# Side-chain replacements in a nanobody against a YbbR-like protein

## The starting design

The starting design is a 126-residue nanobody directed at a YbbR-like protein from Desulfobacterales, of which the sequence shown may be a single domain. All structures and binding effects described here are computed, and none is measured in a laboratory.

Target: MLQGNLQKFADIRPKRIILRGSPGQTIKAQVEITPRIKYPFKIISAMATQRKYIKFSIADAKKSNSGSYVLTVENLKKEIGRYNDVIYLKTDSKLRPAIPIYVIGNILSIPSNREK

Starting binder: QVQLVESGGGLVQAGGSLRLSCAASGRTDGTKAMGWFRQAQGKEREFVATINLSGGRTYYTNSVKGRFTISRDDATNTVYLQMNSLKPEDTAIYYCAALEGELVPPGIRPNYFDYWGQGTQVTVSS

This is the structural model for those sequences.
């Protein structure tokens, strides 16, 4: 019956991934996911819902005894525009079988002189 | 809907080799991990080997390390298990399995996988 918000089960820092930059730039961001001691779990798989404009990797943090994970996400969009995606982290927890990591992409023109 | 078709099983003497193949078809664009499990008579299905299709990272159960090699052919959506130095305890039905998304080890279990083949028998005689 401990149906709570995600913060009860994991510390997620930052709370979401924002990929902001201009076409042609390498745009990456990271989030760290740490299970709360009260609700231990393992992440067993990860999948992006849209899969069009991002690639990602996830690994245990290795230097942490807390079972932390680092999720790294990179923009693949080559044109100006905005997009959203969600990376679902599947867990072995019956209480929180899936953890959504929200991704916002915002690919903008270069502000000062777009045309050169 | 992903379909998996295994082949390459059979009877082989101890010390011999076999190569299993698993061809994937259907909607495979979300399938980012494939692998092999095995089930000996009277035992639970156990993890043997997996490969994450992005980057080619592989994982093996301890008892097969150095003897078995998992690999893939992206052009044909086929995953292989090369089994060398076979032992009688390797006798089992070998199942191909596939997972939507990237696998994050350790602790690889059968119920994590979304799609399964029919299995192919491997029998290693002494």
């Amino acid at each position: 019956m401990l149906q709570g918000n995600l913060q009860k089960f994991a510390d997620i820092r930052p709370k979401r991934i924002i990929l902001r930059g201009s076409p042609g730039q390498t745009i990456k961001a990271q989030v760290e996911i740490t299970p709360r001691i009260k609700y231990p779990f393992k992440i067993i798989s990860a999948m992006a819902t849209q899969r069009k404009y991002i690639k990602f990797s996830i690994a245990d943090a290795k230097k942490s005894n807390s079972g932390s994970y680092v999720l790294t996400v990179e923009n693949l969009k080559k044109e100006i525009g905005r997009y959203n995606d969600v990376i679902y982290l599947k867990t072995d927890s019956k209480l929180r079988p899936a953890i959504p990591i929200y991704v916002i992409g915002n690919i903008l023109s270069i502000p000062s002189n777009r045309e050169k | 809907q992903v379909q998996l078709v295994e082949s390459g099983g059979g009877l082989v003497q101890a010390g011999g080799s076999l190569r299993l193949s698993c061809a994937a078809s259907g909607r495979t664009d979300g399938t980012k991990a494939m692998g092999w499990f095995r089930q000996a008579q009277g035992k639970e299905r156990e993890f043997v080997a997996t490969i994450n299709l992005s980057g080619g990272r592989t994982y093996y159960t301890n008892s097969v390390k150095g003897r078995f090699t998992i690999s893939r052919d992206d052009a044909t959506n086929t995953v292989y298990l090369q089994m060398n130095s076979l032992k009688p305890e390797d006798t089992a039905i070998y199942y191909c399995a596939a997972l939507e998304g990237e696998l994050v080890p350790p602790g690889i279990r059968p119920n994590y996988f979304d799609y399964w083949g029919q299995g192919t028998q491997v029998t290693v005689s002494s």

Residues are numbered sequentially along each chain, without an antibody numbering scheme. The binder sits with its CDR3 loop against a target strand. Binder E102 and V104 form backbone-to-backbone hydrogen bonds with target A46 and I44, respectively. The V104 side chain rests against target I43, I44, S45 and Y69, while binder L99 lies on S45 and binder Y112 on I44.

Each mutant is built on and compared with the working design, the best one found up to that point.

## L99Y+N111S

Both replacements lie in CDR3, where L99 rests on target S45 and N111 has no consistent partner. If L99Y+N111S is introduced, binding is predicted to weaken. The mutant cannot be placed reliably on the target. Tyrosine may be too bulky for the space beside S45, but its effect cannot be separated from that of N111S.

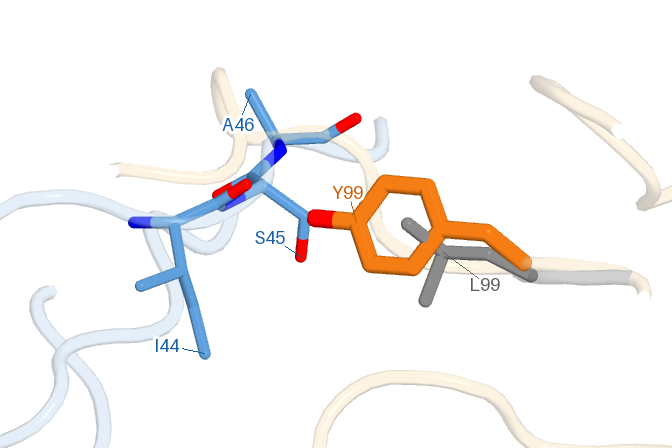
L99Y is overlaid on the earlier pose near target I44, S45 and A46, with the old side chain gray, the new one orange and target residues blue. In every panel, a dashed line is a polar contact in that particular model; the description keeps to bonds found in a majority of the models.

## V104I+Y112F

V104 nestles among target I43, I44, S45 and Y69, and Y112 leans on I44. Following V104I+Y112F, modelled binding is reduced, and no dependable pose emerges. Both replacements are conservative, but isoleucine's extra carbon might crowd a residue whose backbone must also pair with the target strand. That inference remains untested by a single replacement.

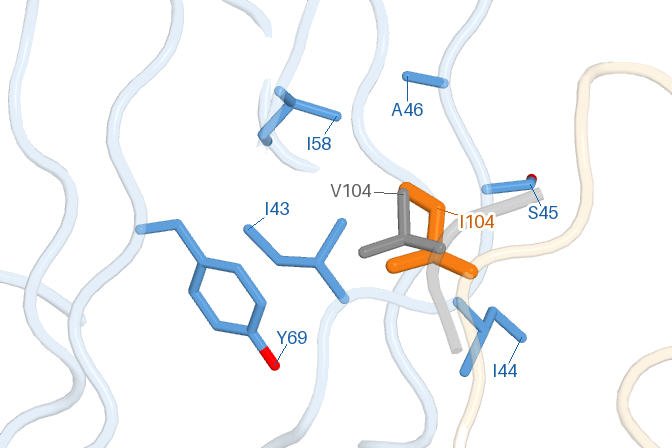
V104I is shown with target I43, I44, S45, A46, I58 and Y69.

## R57M+Y112N

R57 in CDR2 makes no lasting contact, whereas the Y112 ring lies against target I44. The predicted verdict on R57M+Y112N is reduced binding. The mutant's position on the target is uncertain. Small, polar asparagine probably covers the isoleucine less well than a ring does, although R57M may contribute.

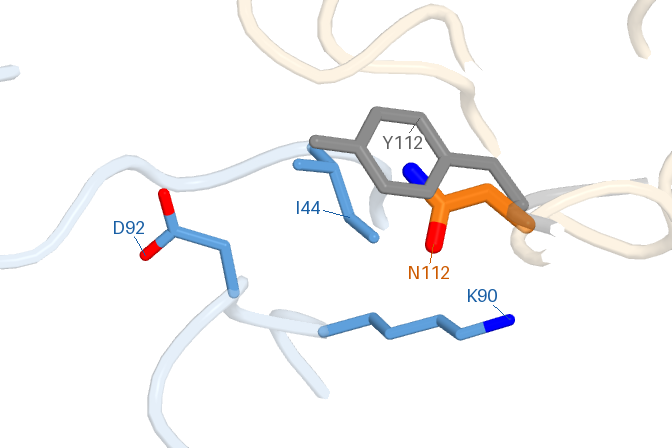
Y112N is overlaid on the earlier pose beside target I44, K90 and D92.

## D29G+Y112M

D29 in CDR1 only grazes target R51, and Y112 contacts I44. With D29G+Y112M, the computed association seems to deteriorate, leaving no well-defined pose. Methionine is hydrophobic but lacks a ring's rigid, flat face, and glycine removes a negative charge near an arginine. Either could account for the loss.

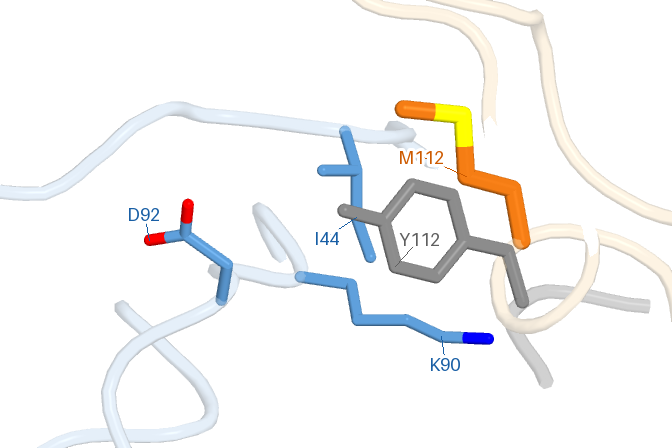
Y112M is shown with target I44, K90 and D92.

## G101T+Y112E

G101 in CDR3 brushes target A46 and M47, while Y112 rests on I44. Given G101T+Y112E, predicted binding drops, and the binder has no clear placement. Threonine adds a branch next to the strand-pairing E102, and glutamate puts a charge against a hydrophobic target residue. Both are plausible liabilities.

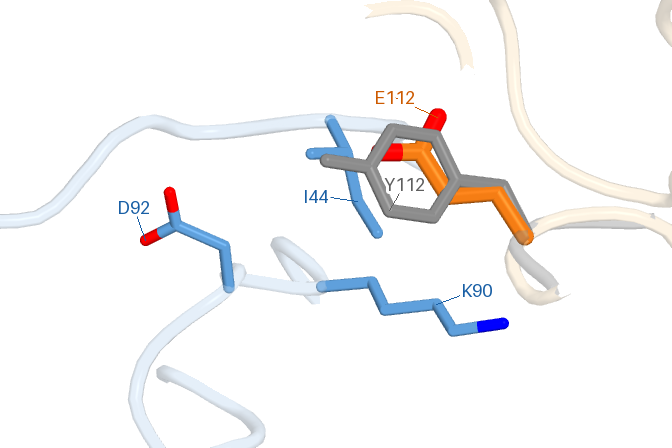
Y112E is overlaid on the earlier pose near target I44, K90 and D92.

## G101V

This mutant changes only G101, the glycine in light contact with target A46 and M47. In a word, the prediction for G101V is worse. No reliable complex is obtained, and here a single replacement is responsible. The position likely needs glycine's small size or backbone freedom to let CDR3 lie along the strand.

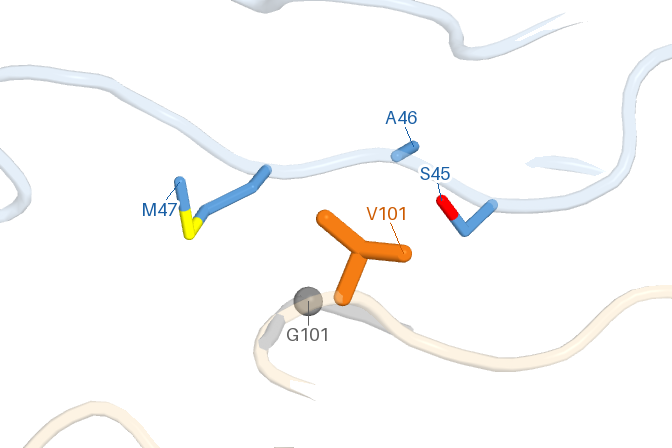
G101V is overlaid on the earlier pose beside target S45, A46 and M47.

## G30N

G30 in CDR1 makes only glancing contact with target M47. If G30N is introduced, binding is expected to improve greatly. The new asparagine lies against M47 and hydrogen-bonds to target R51, whose guanidinium group is a good donor for an amide oxygen. In this background, these contacts probably help secure CDR1. G30N enters the working design.

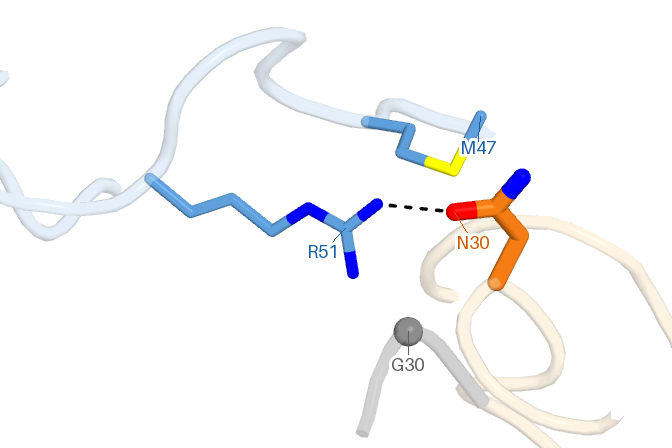
G30N is shown with target M47 and R51.

## N52R+Y112F

N52 in CDR2 has no persistent target contact, and Y112 still rests on I44. Following N52R+Y112F, computed binding is sharply reduced, with no trustworthy pose. The known contacts do not explain so large a loss. Phenylalanine keeps the ring, so the long, charged arginine may be disturbing neighboring loops, but it is not tested alone.

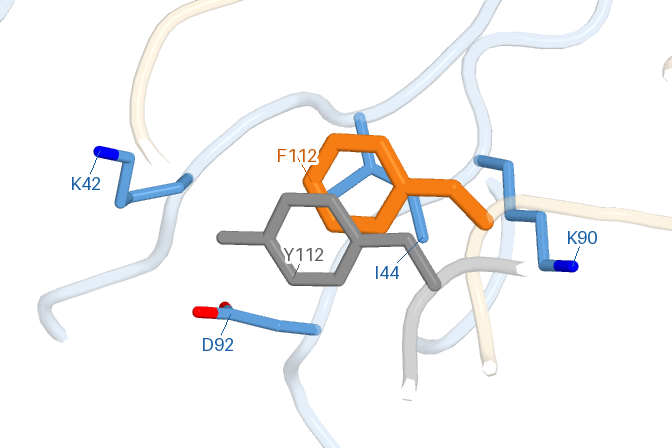
Y112F is shown with target K42, I44, K90 and D92.

## Y112K+D114T

Y112 contacts target I44, and in the working design D114 of CDR3 forms a salt bridge with target K90. The modelled verdict on Y112K+D114T is greatly reduced binding. No convincing pose remains. The pair removes both a ring and an acid while adding a positive charge near target K42 and K90, a likely electrostatic mismatch.

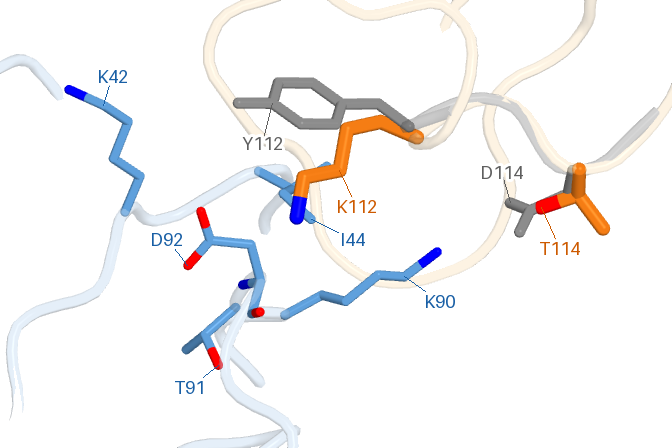
Y112K+D114T is overlaid on the earlier pose near target K42, I44, K90, T91 and D92.

## L103P+I108V

Within CDR3, L103 just reaches target I44, and I108 has no regular partner. With L103P+I108V, the predicted association improves markedly.

P103 only skims I44, S45 and I58, and V108 remains without a steady contact, so the main changes occur elsewhere. Binder V104 and P105 now meet target A59, and Y112 hydrogen-bonds to target D92, while L99 and V104 lose their packing against S45. Proline may stiffen the loop in a better-fitting shape, though neither replacement can be credited alone. Both are carried forward.

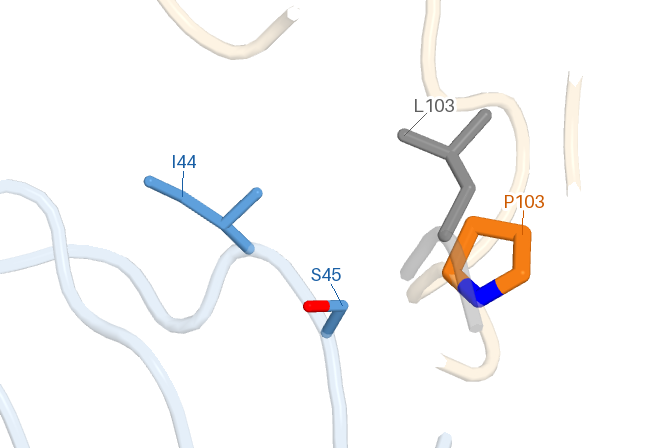
L103P is shown with target I44 and S45.

## N30G

This reversion removes the asparagine that lies on target M47 and hydrogen-bonds to R51. Given N30G, predicted binding stays about level. Glycine retains only faint contact with these residues, but binder E100 now rests on M47. That contact and the altered CDR3 may compensate, suggesting that the value of N30 depends on its background. The working design keeps N30.

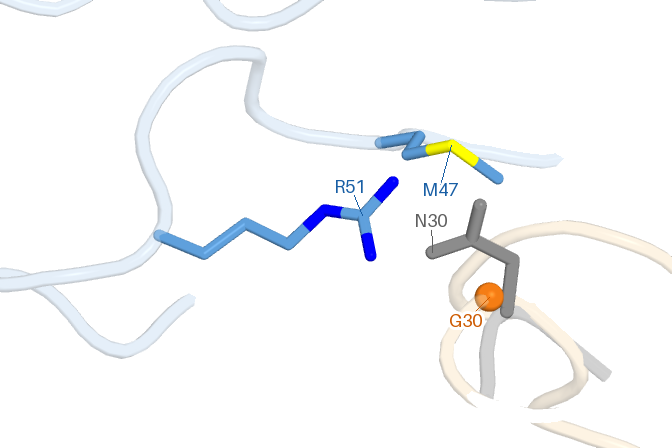
N30G is shown with target M47 and R51.

## D29Q+Y112Q

In the working design, D29 forms a salt bridge with target R51, and Y112 lies on I44 while hydrogen-bonding to D92. Put simply, D29Q+Y112Q is predicted to be worse.

Q29 finds no stable partner. Q112 still touches I44 and hydrogen-bonds to its backbone, but the bond to D92 disappears, as does the one from the binder's E100 backbone to target S45. The new bond apparently does not offset these losses.

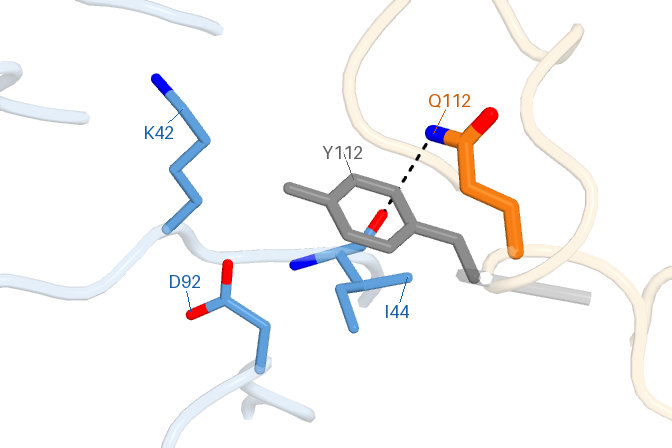
Y112Q is shown with target K42, I44 and D92.

## Y112F+D114H

Y112 engages target I44 and D92, and D114 pairs with K90. If Y112F+D114H is introduced, modelled binding weakens.

F112 gives up the D92 bond and lies across target K42 and I44. Binder R109 also meets K42, bringing like charges together. H114 touches and hydrogen-bonds to K90, but a largely neutral histidine cannot reproduce the salt bridge, which is a likely source of the loss.

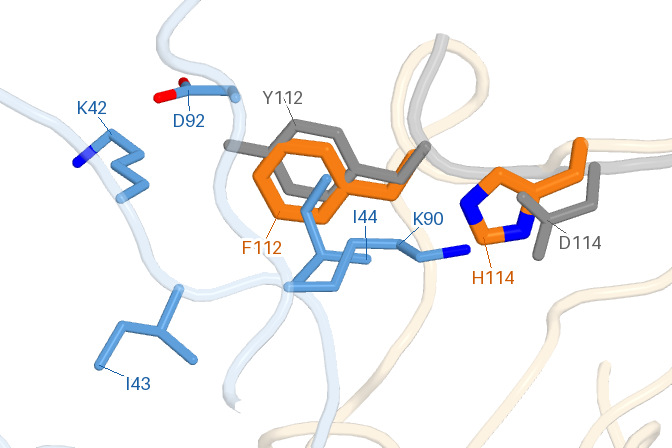
Y112F+D114H is shown with target K42, I43, I44, K90 and D92.

## D29Y+G101F

D29 is paired with target R51, and G101 lightly contacts S45, A46 and M47. Following D29Y+G101F, expected binding is greatly reduced, and the mutant has no credible placement. Tyrosine cannot maintain the salt bridge, and phenylalanine probably crowds the strand. The result agrees with G101V, although the two effects are not separated here.

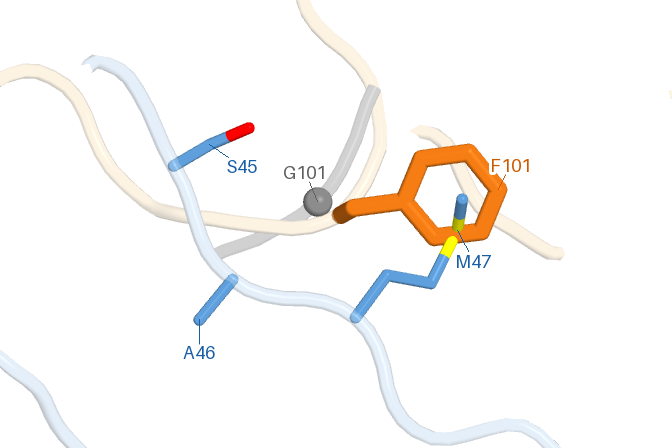
G101F is overlaid on the earlier pose beside target S45, A46 and M47.

## G107V+Y112F

G107 in CDR3 makes no sustained contact, while Y112 rests on target I44 and bonds to D92. The computed verdict on G107V+Y112F is improved binding.

V107 likewise has no steady partner. F112 again covers K42 and I44, and R109 again lies against K42 despite their like charges. The ring may suit the hydrocarbon portions of both target side chains, and valine may restrict loop motion, but their shares are unknown. Because the same F112 contacts now accompany a gain, D114H looks the likelier cause of the Y112F+D114H loss. G107V and Y112F join the working design.

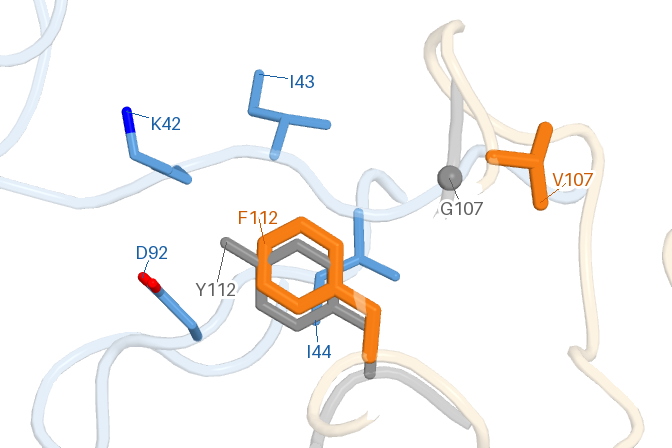
G107V+Y112F is shown with target K42, I43, I44 and D92.

## N30S+P105V

N30 contacts target M47 and R51, and P105 in CDR3 sits on A59. With N30S+P105V, the modelled association deteriorates severely.

S30 keeps a hydrogen bond to R51 but no longer packs against M47. Binder V105 and V104 both trade A59 for I44, L99 returns to S45, and the E100 backbone loses a hydrogen bond to target K90. A D29 salt bridge to R51 and relief of the R109–K42 charge proximity do not compensate. Since N30G is tolerated, a loop shift caused by P105V is the more likely explanation.

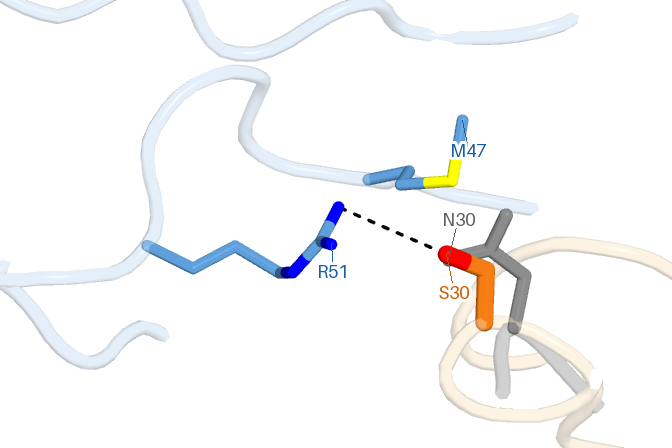
N30S is shown with target M47 and R51.

## D114Y

This single replacement removes the aspartate that forms a salt bridge with target K90. Given D114Y, predicted binding drops steeply.

Tyrosine hardly reaches K90, and the E100 backbone also loses its bond to that lysine. Added packing of binder L99 and V104 on target I44, and a salt bridge from D29 to R51, do not make up the difference. Together with the threonine and histidine mutants, this suggests that position 114 needs a negative charge.

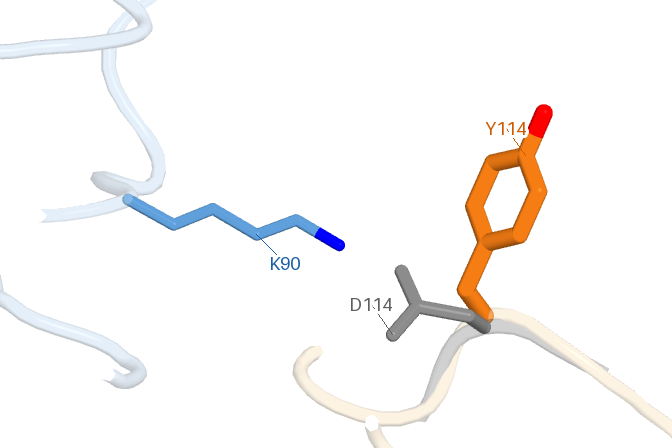
D114Y is shown with target K90.

## P105V+F112N

P105 rests on target A59, and F112 spans K42 and I44. In short, the prediction for P105V+F112N is much worse.

N112 keeps contact with I44 and bonds to K90 through its backbone, but no longer covers K42, and R109 also draws away from that lysine. As in the other P105V mutant, V104 and V105 move from A59 to I44, L99 meets S45, and the E100 bond to K90 is lost. The repeated pattern suggests that proline holds the loop toward A59, although losing the ring may add to the cost.

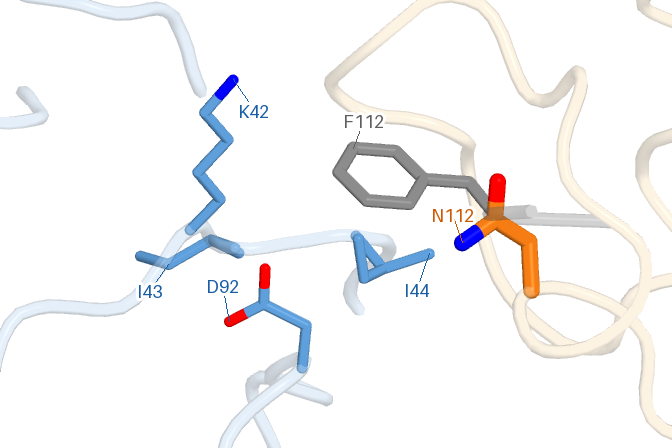
F112N is shown with target K42, I43, I44 and D92.

## The best design

The best design overall carries G30N+L103P+G107V+I108V+Y112F. It is predicted to bind far better than the starting design, and its interface is modelled with confidence.

Final binder: QVQLVESGGGLVQAGGSLRLSCAASGRTDNTKAMGWFRQAQGKEREFVATINLSGGRTYYTNSVKGRFTISRDDATNTVYLQMNSLKPEDTAIYYCAALEGEPVPPVVRPNFFDYWGQGTQVTVSS

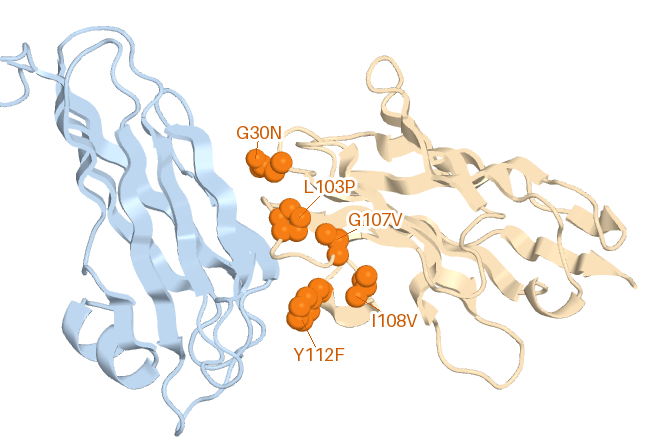
The whole final complex is shown with the target pale blue, the binder pale orange and the side chains that differ from the start as orange spheres.

## What this target wants from a binder

The predictions favor a CDR3 that lies along the target strand, with the backbones of binder E102 and V104 bonded to target A46 and I44, and that of E100 to S45 and K90. A compact hydrophobic valine at 104 fits among target I43, I58, A59 and Y69, with proline at 105 resting on A59. Glycine is preferred at 101. The pairs L103P+I108V and G107V+Y112F are favored as pairs, and their members at 103, 107 and 108 probably act through loop shape.

Binder position 114 is best served by aspartate, opposite target K90, and position 112 by an aromatic ring over I44, with phenylalanine also reaching K42. In CDR1, asparagine at 30 suits target M47 and R51, though it appears dispensable once CDR3 carries L103P+I108V.

The predictions argue against adding bulk at 101, removing the charge at 114 and replacing the proline at 105. Every mutant with a non-aromatic residue at 112 or without aspartate at 29 also fares worse. The evidence at 29, 105 and 112 comes only from paired replacements, so it is less certain than that at 101 and 114.